The target is a DUF3363 domain-containing protein from the bacterial family Hyphomonadaceae. Its binding site combines an N-terminal helix with several strands and their connecting loops.

Target sequence: MRLEELRRAAAGETNQSGRKYAALETGERFEGVFERTADLAQGRMAIIANEKAFAMVPWRPDLERQRGRSLVIEARERGISWTLPGGRQRGIGR

The starting design is an 84-residue minibinder: SNHFAMVFKKKNFDRIVDAVAKNDPALGKLARDKKVYKILRKAFKQELGVVFSFLSEKDLEKVLKDKKMMKEIRATLKEALAAQ

Modelled complex:
């Protein structure tokens, strides 16, 4: 179980930025900037942050194109999706 | 949009609270108050949410049997109440 590594990565981000981890429940949205990555044993994570909070999502090549840009992340029952700000996802986009 | 689940599930938190209550009935009784429950969930999400956002149902069963992890969870919840 990789719990301690995830905890350390999140704690490191809080220590570096003063922001708190945002745990998203289904249907919740989070807007932030893709600022950095964290390399974990199970894979690379993208750090999406705003003024007070950050989210961690799996890094993917399509997400890398948005580094340094603002994103809106939405938690879904089976994962997280993302879109650019102002592009509201009203349908059940995946 | 093929990202892995980063979803904190209320049902998993409820199971965790139930497990804590078995060994700390006073905390379990307090958690039945809606205001207290929300304080506990917020603190849990903040301190341990990243861990439990990746948790499969199978992994949750392992956590519930892990005495060290359950002790840390109880401490997190108690600290949240003490800070009120």
């Amino acid at each position: 179980m990789r719990l301690e590594e995830l905890r350390r990565a999140a704690a490191g981000e809080t220590n570096q930025s003063g922001r708190k981890y945002a745990a998203l429940e289904t249907g919740e949205r989070f807007e932030g900037v893709f600022e950095r990555t964290a390399d974990l044993a199970q894979g690379r994570m993208a750090i999406i942050a705003n003024e007070k909070a950050f989210a961690m999502v799996p890094w993917r090549p399509d997400l890398e194109r948005q580094r340094g840009r603002s994103l809106v992340i939405e938690a879904r029952e089976r994962g997280i999706s993302w879109t650019l700000p102002g592009g509201r996802q009203r349908g059940i986009g995946r | 949009s093929n990202h892995f689940a980063m979803v904190f599930k209320k049902k998993n938190f409820d199971r965790i609270v139930d497990a804590v209550a078995k060994n700390d009935p006073a905390l379990g009784k307090l958690a039945r108050d809606k205001k207290v429950y929300k304080i506990l969930r917020k603190a849990f999400k903040q301190e341990l949410g990243v861990v439990f956002s990746f948790l499969s149902e199978k992994d949750l069963e392992k956590v519930l049997k892990d005495k060290k992890m359950m002790k840390e969870i109880r401490a997190t919840l108690k600290e949240a109440l003490a800070a009120q």

All structures and binding outcomes here are computed, not measured. The binder's N-terminal loop lies across target residues including Ala23, Glu25, Met45 and Pro58, while its third helix meets target Leu3, Leu6, Arg7 and Tyr21. Each mutant is made from, and compared with, the best design so far, the incumbent.

The first replacement, Lys62→Leu, changes a residue in the binder's fourth helix that grazes target Met1. Our model suggests that it has little effect on recognition, and the incumbent stays. Leucine finds no lasting contact, so the lysine's charge probably contributes little here.

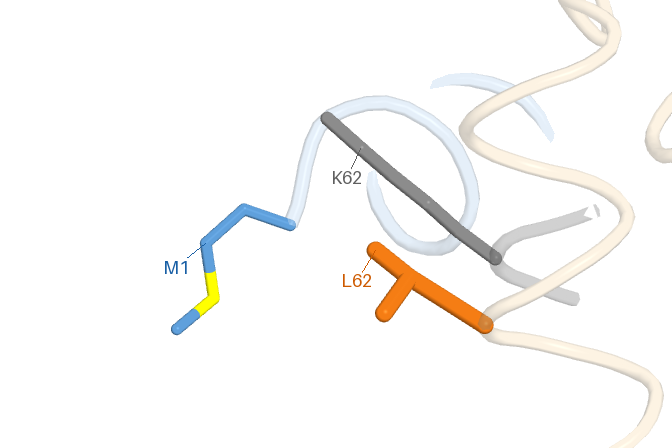
Lys62→Leu beside target Met1, with the old side chain gray, the new one orange and the target blue. These views use one predicted model apiece and draw its polar contacts as dashes; the discussion ignores those that don't recur across predictions.

Ala5→Gly and Phe8→Tyr both alter the binder's N-terminal loop. Ala5 has no steady partner, whereas Phe8 rests against target Ala23 and Glu25 and shares a backbone hydrogen bond with target Leu24. Carrying both, the binder is predicted to bind far worse than the incumbent. No reliable pose emerges. Glycine's flexibility or tyrosine's hydroxyl could be responsible, and neither is kept.

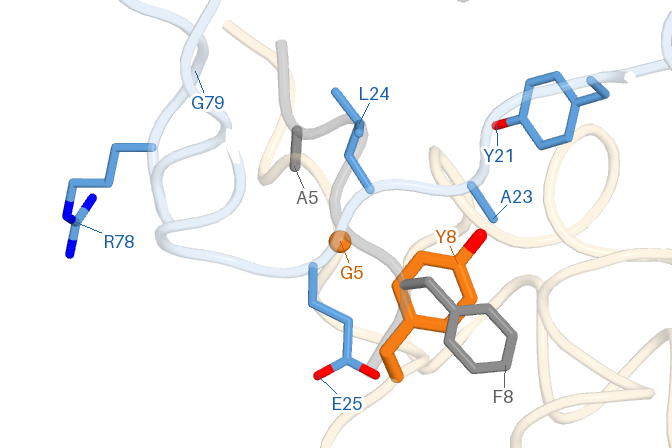
Ala5→Gly and Phe8→Tyr, with target Tyr21, Ala23, Leu24, Glu25, Arg78 and Gly79.

Phe54→Asn removes a ring, just beyond the binder's third helix, that lies against target Leu6 and Met45. Binding rises, per the model, and this mutant becomes the incumbent. Asparagine retains only the Leu6 contact. Binder Met6 gains target Met45 and loses Ile80, binder Val7 trades target Thr26 for Gly79, and binder Ser53 loses its hydrogen bond to target Tyr21. The smaller side chain may let the N-terminal loop settle more favorably.

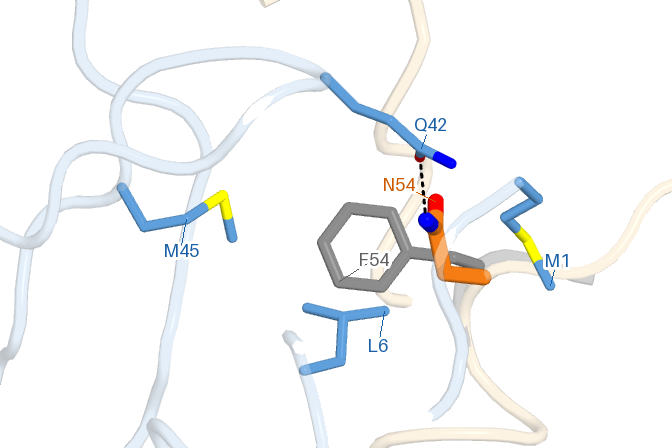
Phe54→Asn, with target Met1, Leu6, Gln42 and Met45.

Ala5→Ile and Met6→Ala redistribute bulk within that loop. Ala5 now skims target Arg78, Gly79 and Ile80, while Met6 leans on target Met45 and Met56. The pair is predicted to enhance affinity greatly and is carried forward. Ile5 only brushes target Pro58, Gly79 and Ile80, but Ala6 sits against target Val57 and Ile80. A methyl group may fit these hydrophobic strand residues better than a long chain, although neither replacement can be credited alone.

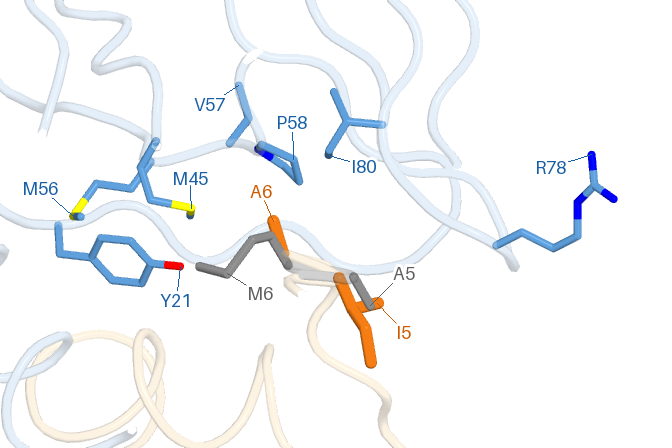
Ala5→Ile and Met6→Ala, with target residues including Met45, Met56, Val57, Pro58 and Ile80.

Phe8→Ala strips the ring from the binder residue that contacts target Glu25 and bonds to the backbone of target Leu24. Its computed effect is to reduce binding sharply, and it is dropped. The complex becomes uncertain. Alanine can make the same backbone bond, so the ring itself appears to matter, perhaps by holding the loop in register.

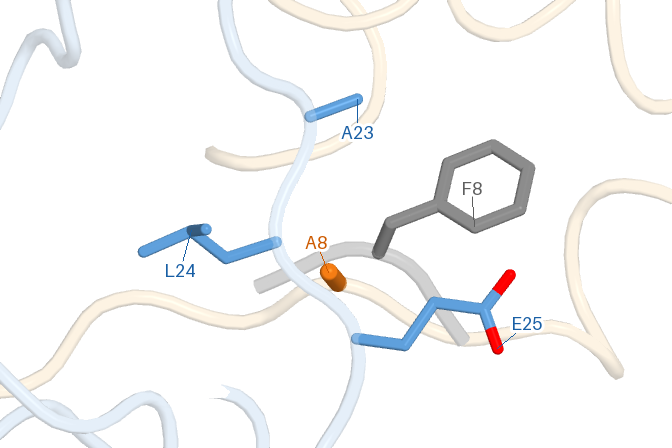
Phe8→Ala, with target Ala23, Leu24 and Glu25.

Phe8→Tyr, now alone, adds a hydroxyl to the same ring beside target Leu24 and Glu25. Our model suggests that it severely hinders recognition, so phenylalanine stays. The binder cannot be placed with confidence. Aromatic character is apparently not enough, and the hydroxyl may lack room or a hydrogen-bonding partner.

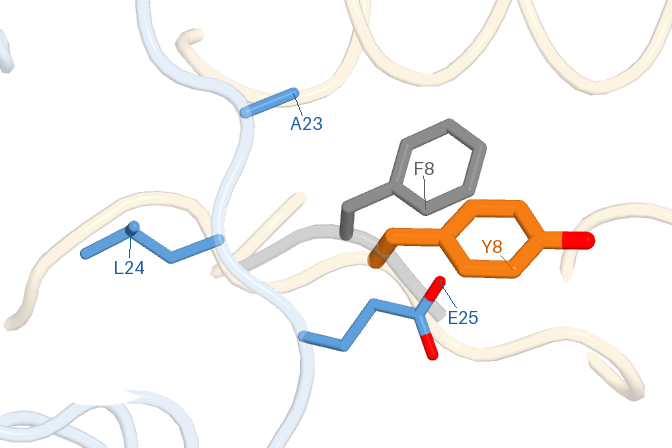
Phe8→Tyr, with target Ala23, Leu24 and Glu25.

Ser1→Thr adds a methyl group to the binder's first residue, which lightly touches target Gln42. With it, the binder is expected to bind like the incumbent, which is retained. Threonine makes the same glancing contact, consistent with a loosely held terminus.

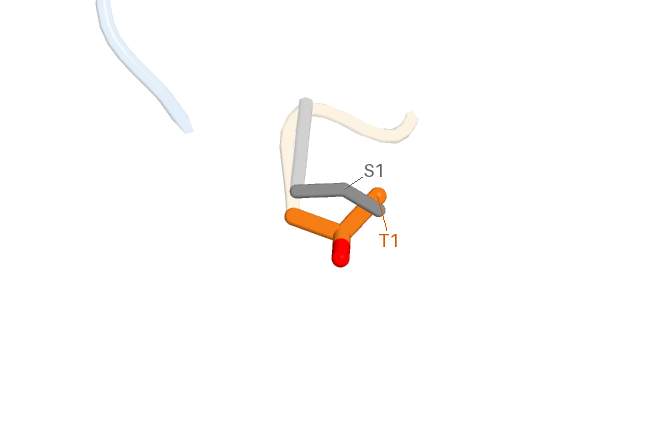
Ser1→Thr, with no target residue near enough to show.

Ile5→Val shortens a binder side chain that brushes target Pro58, Gly79 and Ile80, while Leu48→Glu puts a charge on a third-helix position that grazes target Arg7. Binding drops steeply, per the model, and both are discarded. No dependable pose supports a new salt bridge to Arg7. Losing leucine's hydrophobic bulk may be costly, but the two effects are not separated.

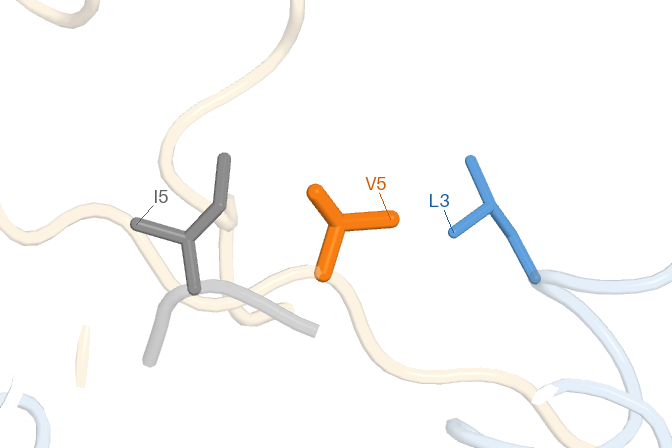
Ile5→Val, with target Leu3 and the mutant laid onto the incumbent's pose.

Val51→Glu changes a binder residue nestled against target Leu3 and Arg7, and Asn54→Phe restores the ring where asparagine meets target Leu6. Together they are predicted to reduce affinity greatly, and the incumbent stands. The new contacts are uncertain. The reversion undoes an earlier gain, and glutamate may be ill suited to leucine and the aliphatic stem of arginine.

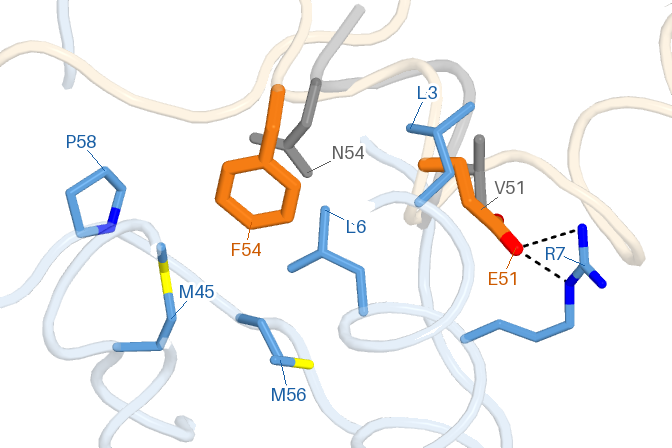
Val51→Glu and Asn54→Phe, with target Leu3, Leu6, Arg7, Met45, Met56 and Pro58.

Phe4→Tyr comes with Asn54→Gln. Binder Phe4 sits among target Leu6, Leu40, Gln42, Gly43, Met45 and Pro58, and binder Asn54 also touches Leu6. What this mutant does to modelled binding is reduce it greatly, and it is not kept. Tyr4 loses target Pro58, reaches Arg2 and hydrogen-bonds to the Gln42 backbone, while Gln54 still meets target Leu6. Binder Asn2 gains target Gly43, and binder His3 forms a backbone bond with target Gln42. These contacts do not explain the loss.

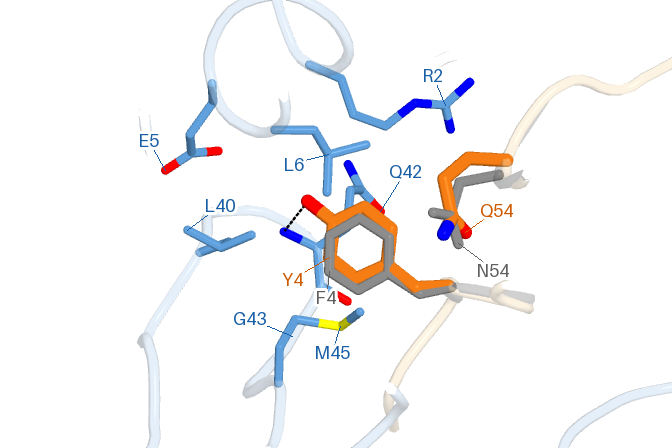
Phe4→Tyr and Asn54→Gln, with target Arg2, Glu5, Leu6, Leu40, Gln42, Gly43 and Met45.

Phe8→Tyr, beside target Leu24 and Glu25, is next paired with Gly49→Asn, where the binder's third helix skims target Tyr21 and Ala23. Our model suggests that the pair strongly hinders recognition, and it is set aside. No convincing complex results. Tyrosine alone suffices for such a loss, so little can be inferred about the asparagine.

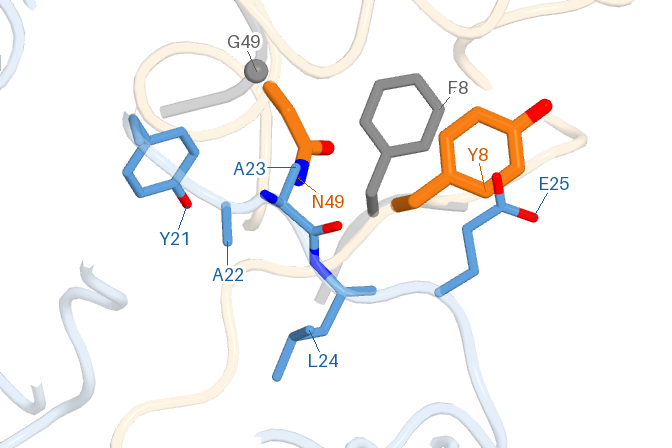
Phe8→Tyr and Gly49→Asn laid onto the incumbent's pose, with target Tyr21 through Glu25.

Leu48→Lys places a positive charge where the binder's leucine just reaches target Arg7. Carrying it, the binder is predicted to bind far worse, and leucine stays. The pose is unresolved. Repulsion from Arg7 is possible, but since the glutamate-bearing mutant also fares badly, lost hydrophobic packing is the simpler inference.

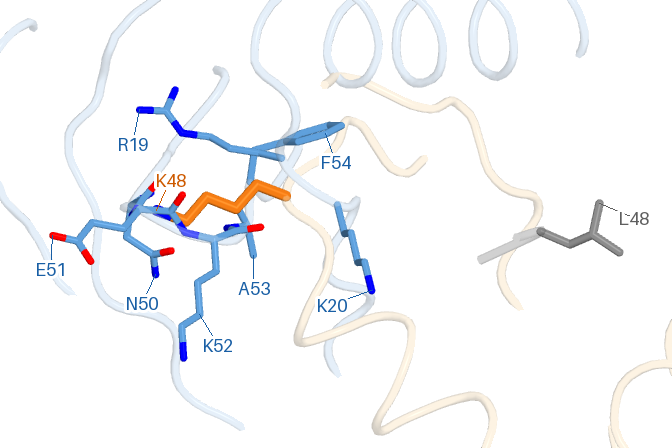
Leu48→Lys laid onto the incumbent's pose, with target Arg19, Lys20 and Asn50 through Phe54.

Val51→Phe enlarges the binder side chain lying against target Leu3 and Arg7. Binding falls sharply, per the model, so valine is retained. There is no trustworthy pose to inspect. Taken with the glutamate-bearing mutant, this suggests a space suited to a compact nonpolar group.

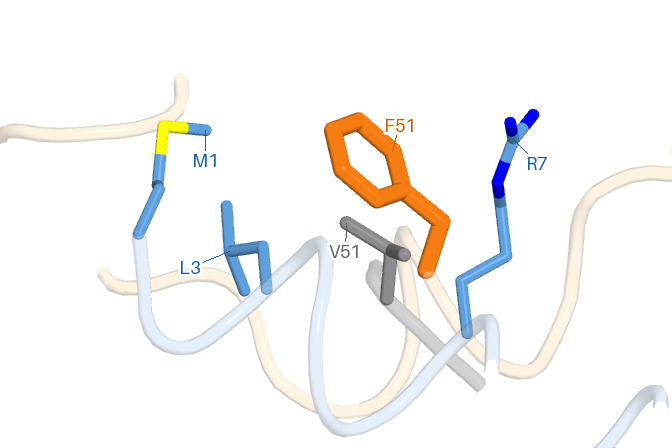
Val51→Phe, with target Met1, Leu3 and Arg7.

Phe4→Tyr returns, this time with Ile5→Lys. The binder's phenylalanine occupies the patch around target Leu6, Leu40 and Met45, and its isoleucine grazes target Pro58, Gly79 and Ile80. The pair is predicted to enhance affinity and becomes the incumbent. Tyr4 gives up target Pro58 but keeps its other neighbors and hydrogen-bonds to the target Gln42 backbone. Lys5 adds a light touch on target Arg78. The hydrogen bond may help, as may a polar residue at position 5, but neither is isolated. Tyrosine's acceptance here casts suspicion on Gln54 in the earlier pairing.

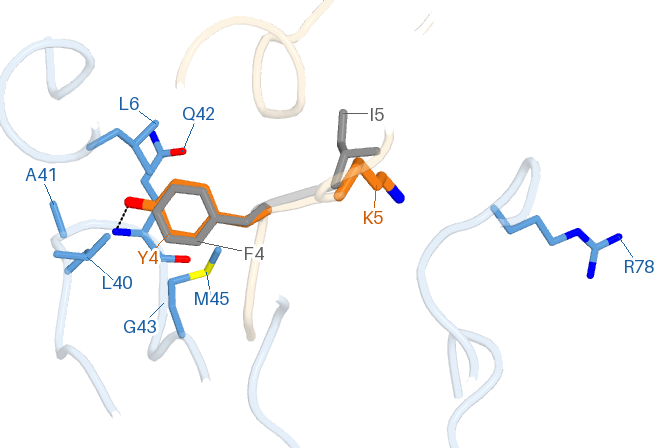
Phe4→Tyr and Ile5→Lys, with target Leu6, Leu40, Ala41, Gln42, Gly43, Met45 and Arg78.

Lys10→Glu reverses a charge in the binder's first helix, in slight contact with target Glu25, and Ile39→Leu reshapes a third-helix residue with no steady target partner. Their computed effect is a large loss of binding, and neither is adopted. The binder's placement is unreliable. Repulsion from Glu25 is plausible, though altered packing within the binder could also contribute.

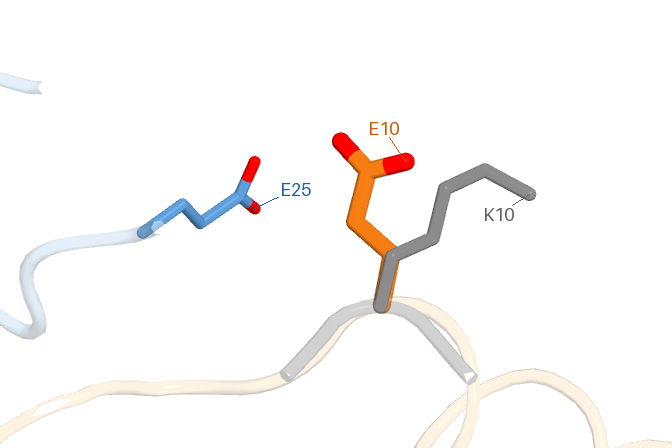
Lys10→Glu, with target Glu25.

Glu79→Lys reverses a charge in the binder's fifth helix, at a position without lasting target contact. Our model suggests that recognition is essentially unaffected, and the incumbent remains. Lysine also finds no partner, which probably explains the indifference.

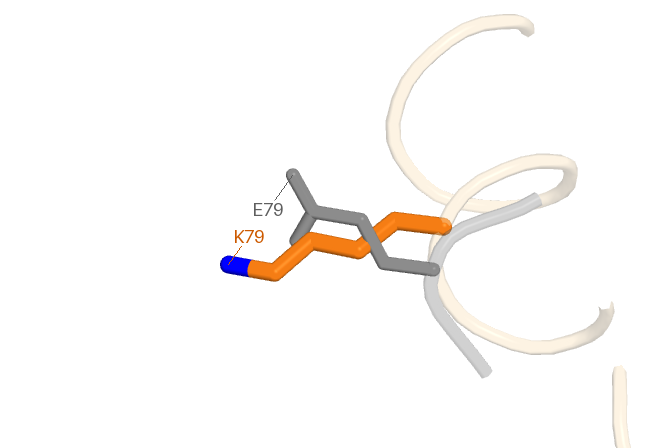
Glu79→Lys, with no target residue near enough to show.

Thr76→Val joins Glu79→Lys on the same helix, where neither original residue engages the target steadily. Carrying both, the binder is expected to bind like the incumbent, and they are not taken forward. The new side chains remain unengaged, suggesting that these positions lie outside the interface.

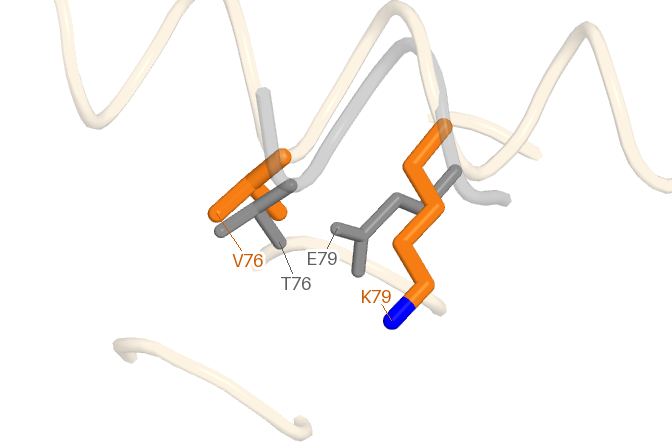
Thr76→Val and Glu79→Lys, with no target residue near enough to show.

Lys10→Glu is then tried alone, at the binder's marginal contact with target Glu25. Binding drops steeply, per the model, and lysine stays. No well-defined pose remains. This replacement is thus enough to account for the earlier pair's loss, plausibly because like charges repel even without close packing.

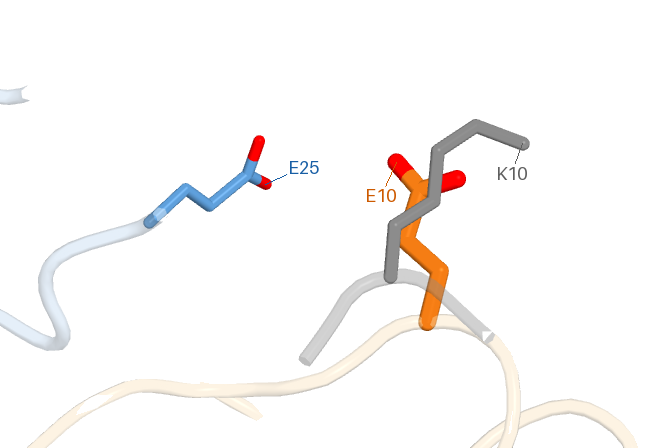
Lys10→Glu, shown beside target Glu25.

Leu30→Lys, in the binder's second helix, is combined with Ile39→Leu in its third. Neither original residue has a steady target contact. The pair is predicted to reduce affinity greatly and is rejected. The complex is poorly determined, and interface contacts offer no explanation. A disturbance of the binder's own fold by either replacement is possible.

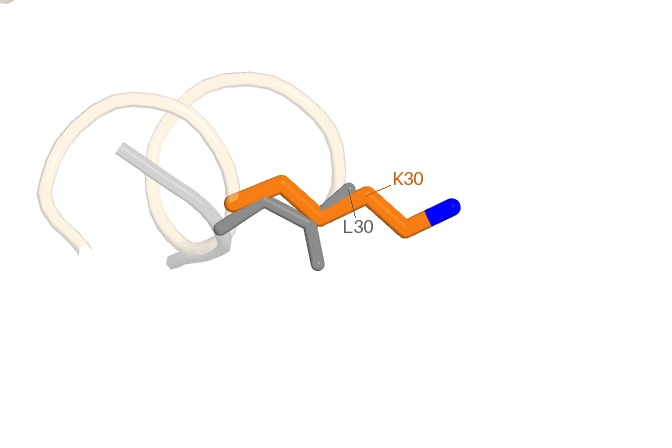
Leu30→Lys laid onto the incumbent's pose, with no target residue near enough to show.

The best design overall carries Phe4→Tyr, Ala5→Lys, Met6→Ala and Phe54→Asn relative to the start. Its interface is confidently modelled, and its predicted binding is far better than that of the starting design.

Final sequence: SNHYKAVFKKKNFDRIVDAVAKNDPALGKLARDKKVYKILRKAFKQELGVVFSNLSEKDLEKVLKDKKMMKEIRATLKEALAAQ

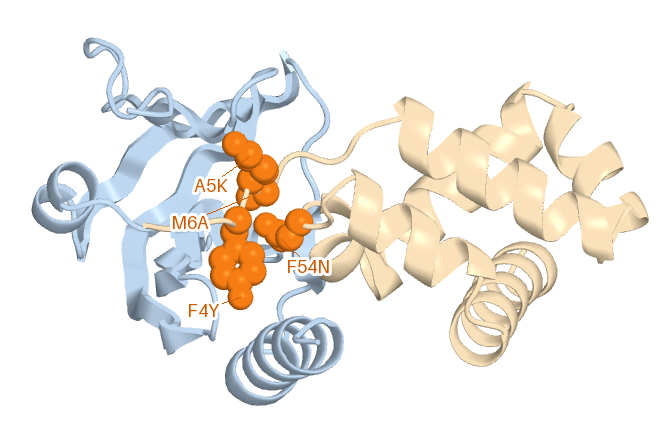
The final complex, with the target pale blue, the binder pale orange and side chains that differ from the start as orange spheres.

The predictions favor a binder that holds this target with a closely fitted loop and a helix. In the loop, binder position 4 takes an aromatic ring against target Leu6, Leu40 and Met45, with tyrosine also reaching the Gln42 backbone. Binder Ala6 and Val7 supply small nonpolar groups for target Val57, Ile80 and Ala75, while position 5 accommodates isoleucine or lysine. Position 8 favors phenylalanine over both alanine and tyrosine. On the helix, binder Val50 and Val51 cover the target's N-terminal helix, position 48 is best left as leucine, and nearby position 54 does best with asparagine among the residues tried.

Around target Glu25 the predictions favor positive charge: binder Arg41 and Lys45 form salt bridges to it, with Lys10 close by. Binder Lys45 also pairs with target Glu28, and binder Glu72 with target Arg7, although none of these bridges is tested by replacement. The changes to avoid, by the same predictions, are an acid at binder position 10, a charge at 48, and a large ring or probably an acid at 51. Positions 1, 62, 76 and 79 tolerate the replacements tried but offer no predicted gain.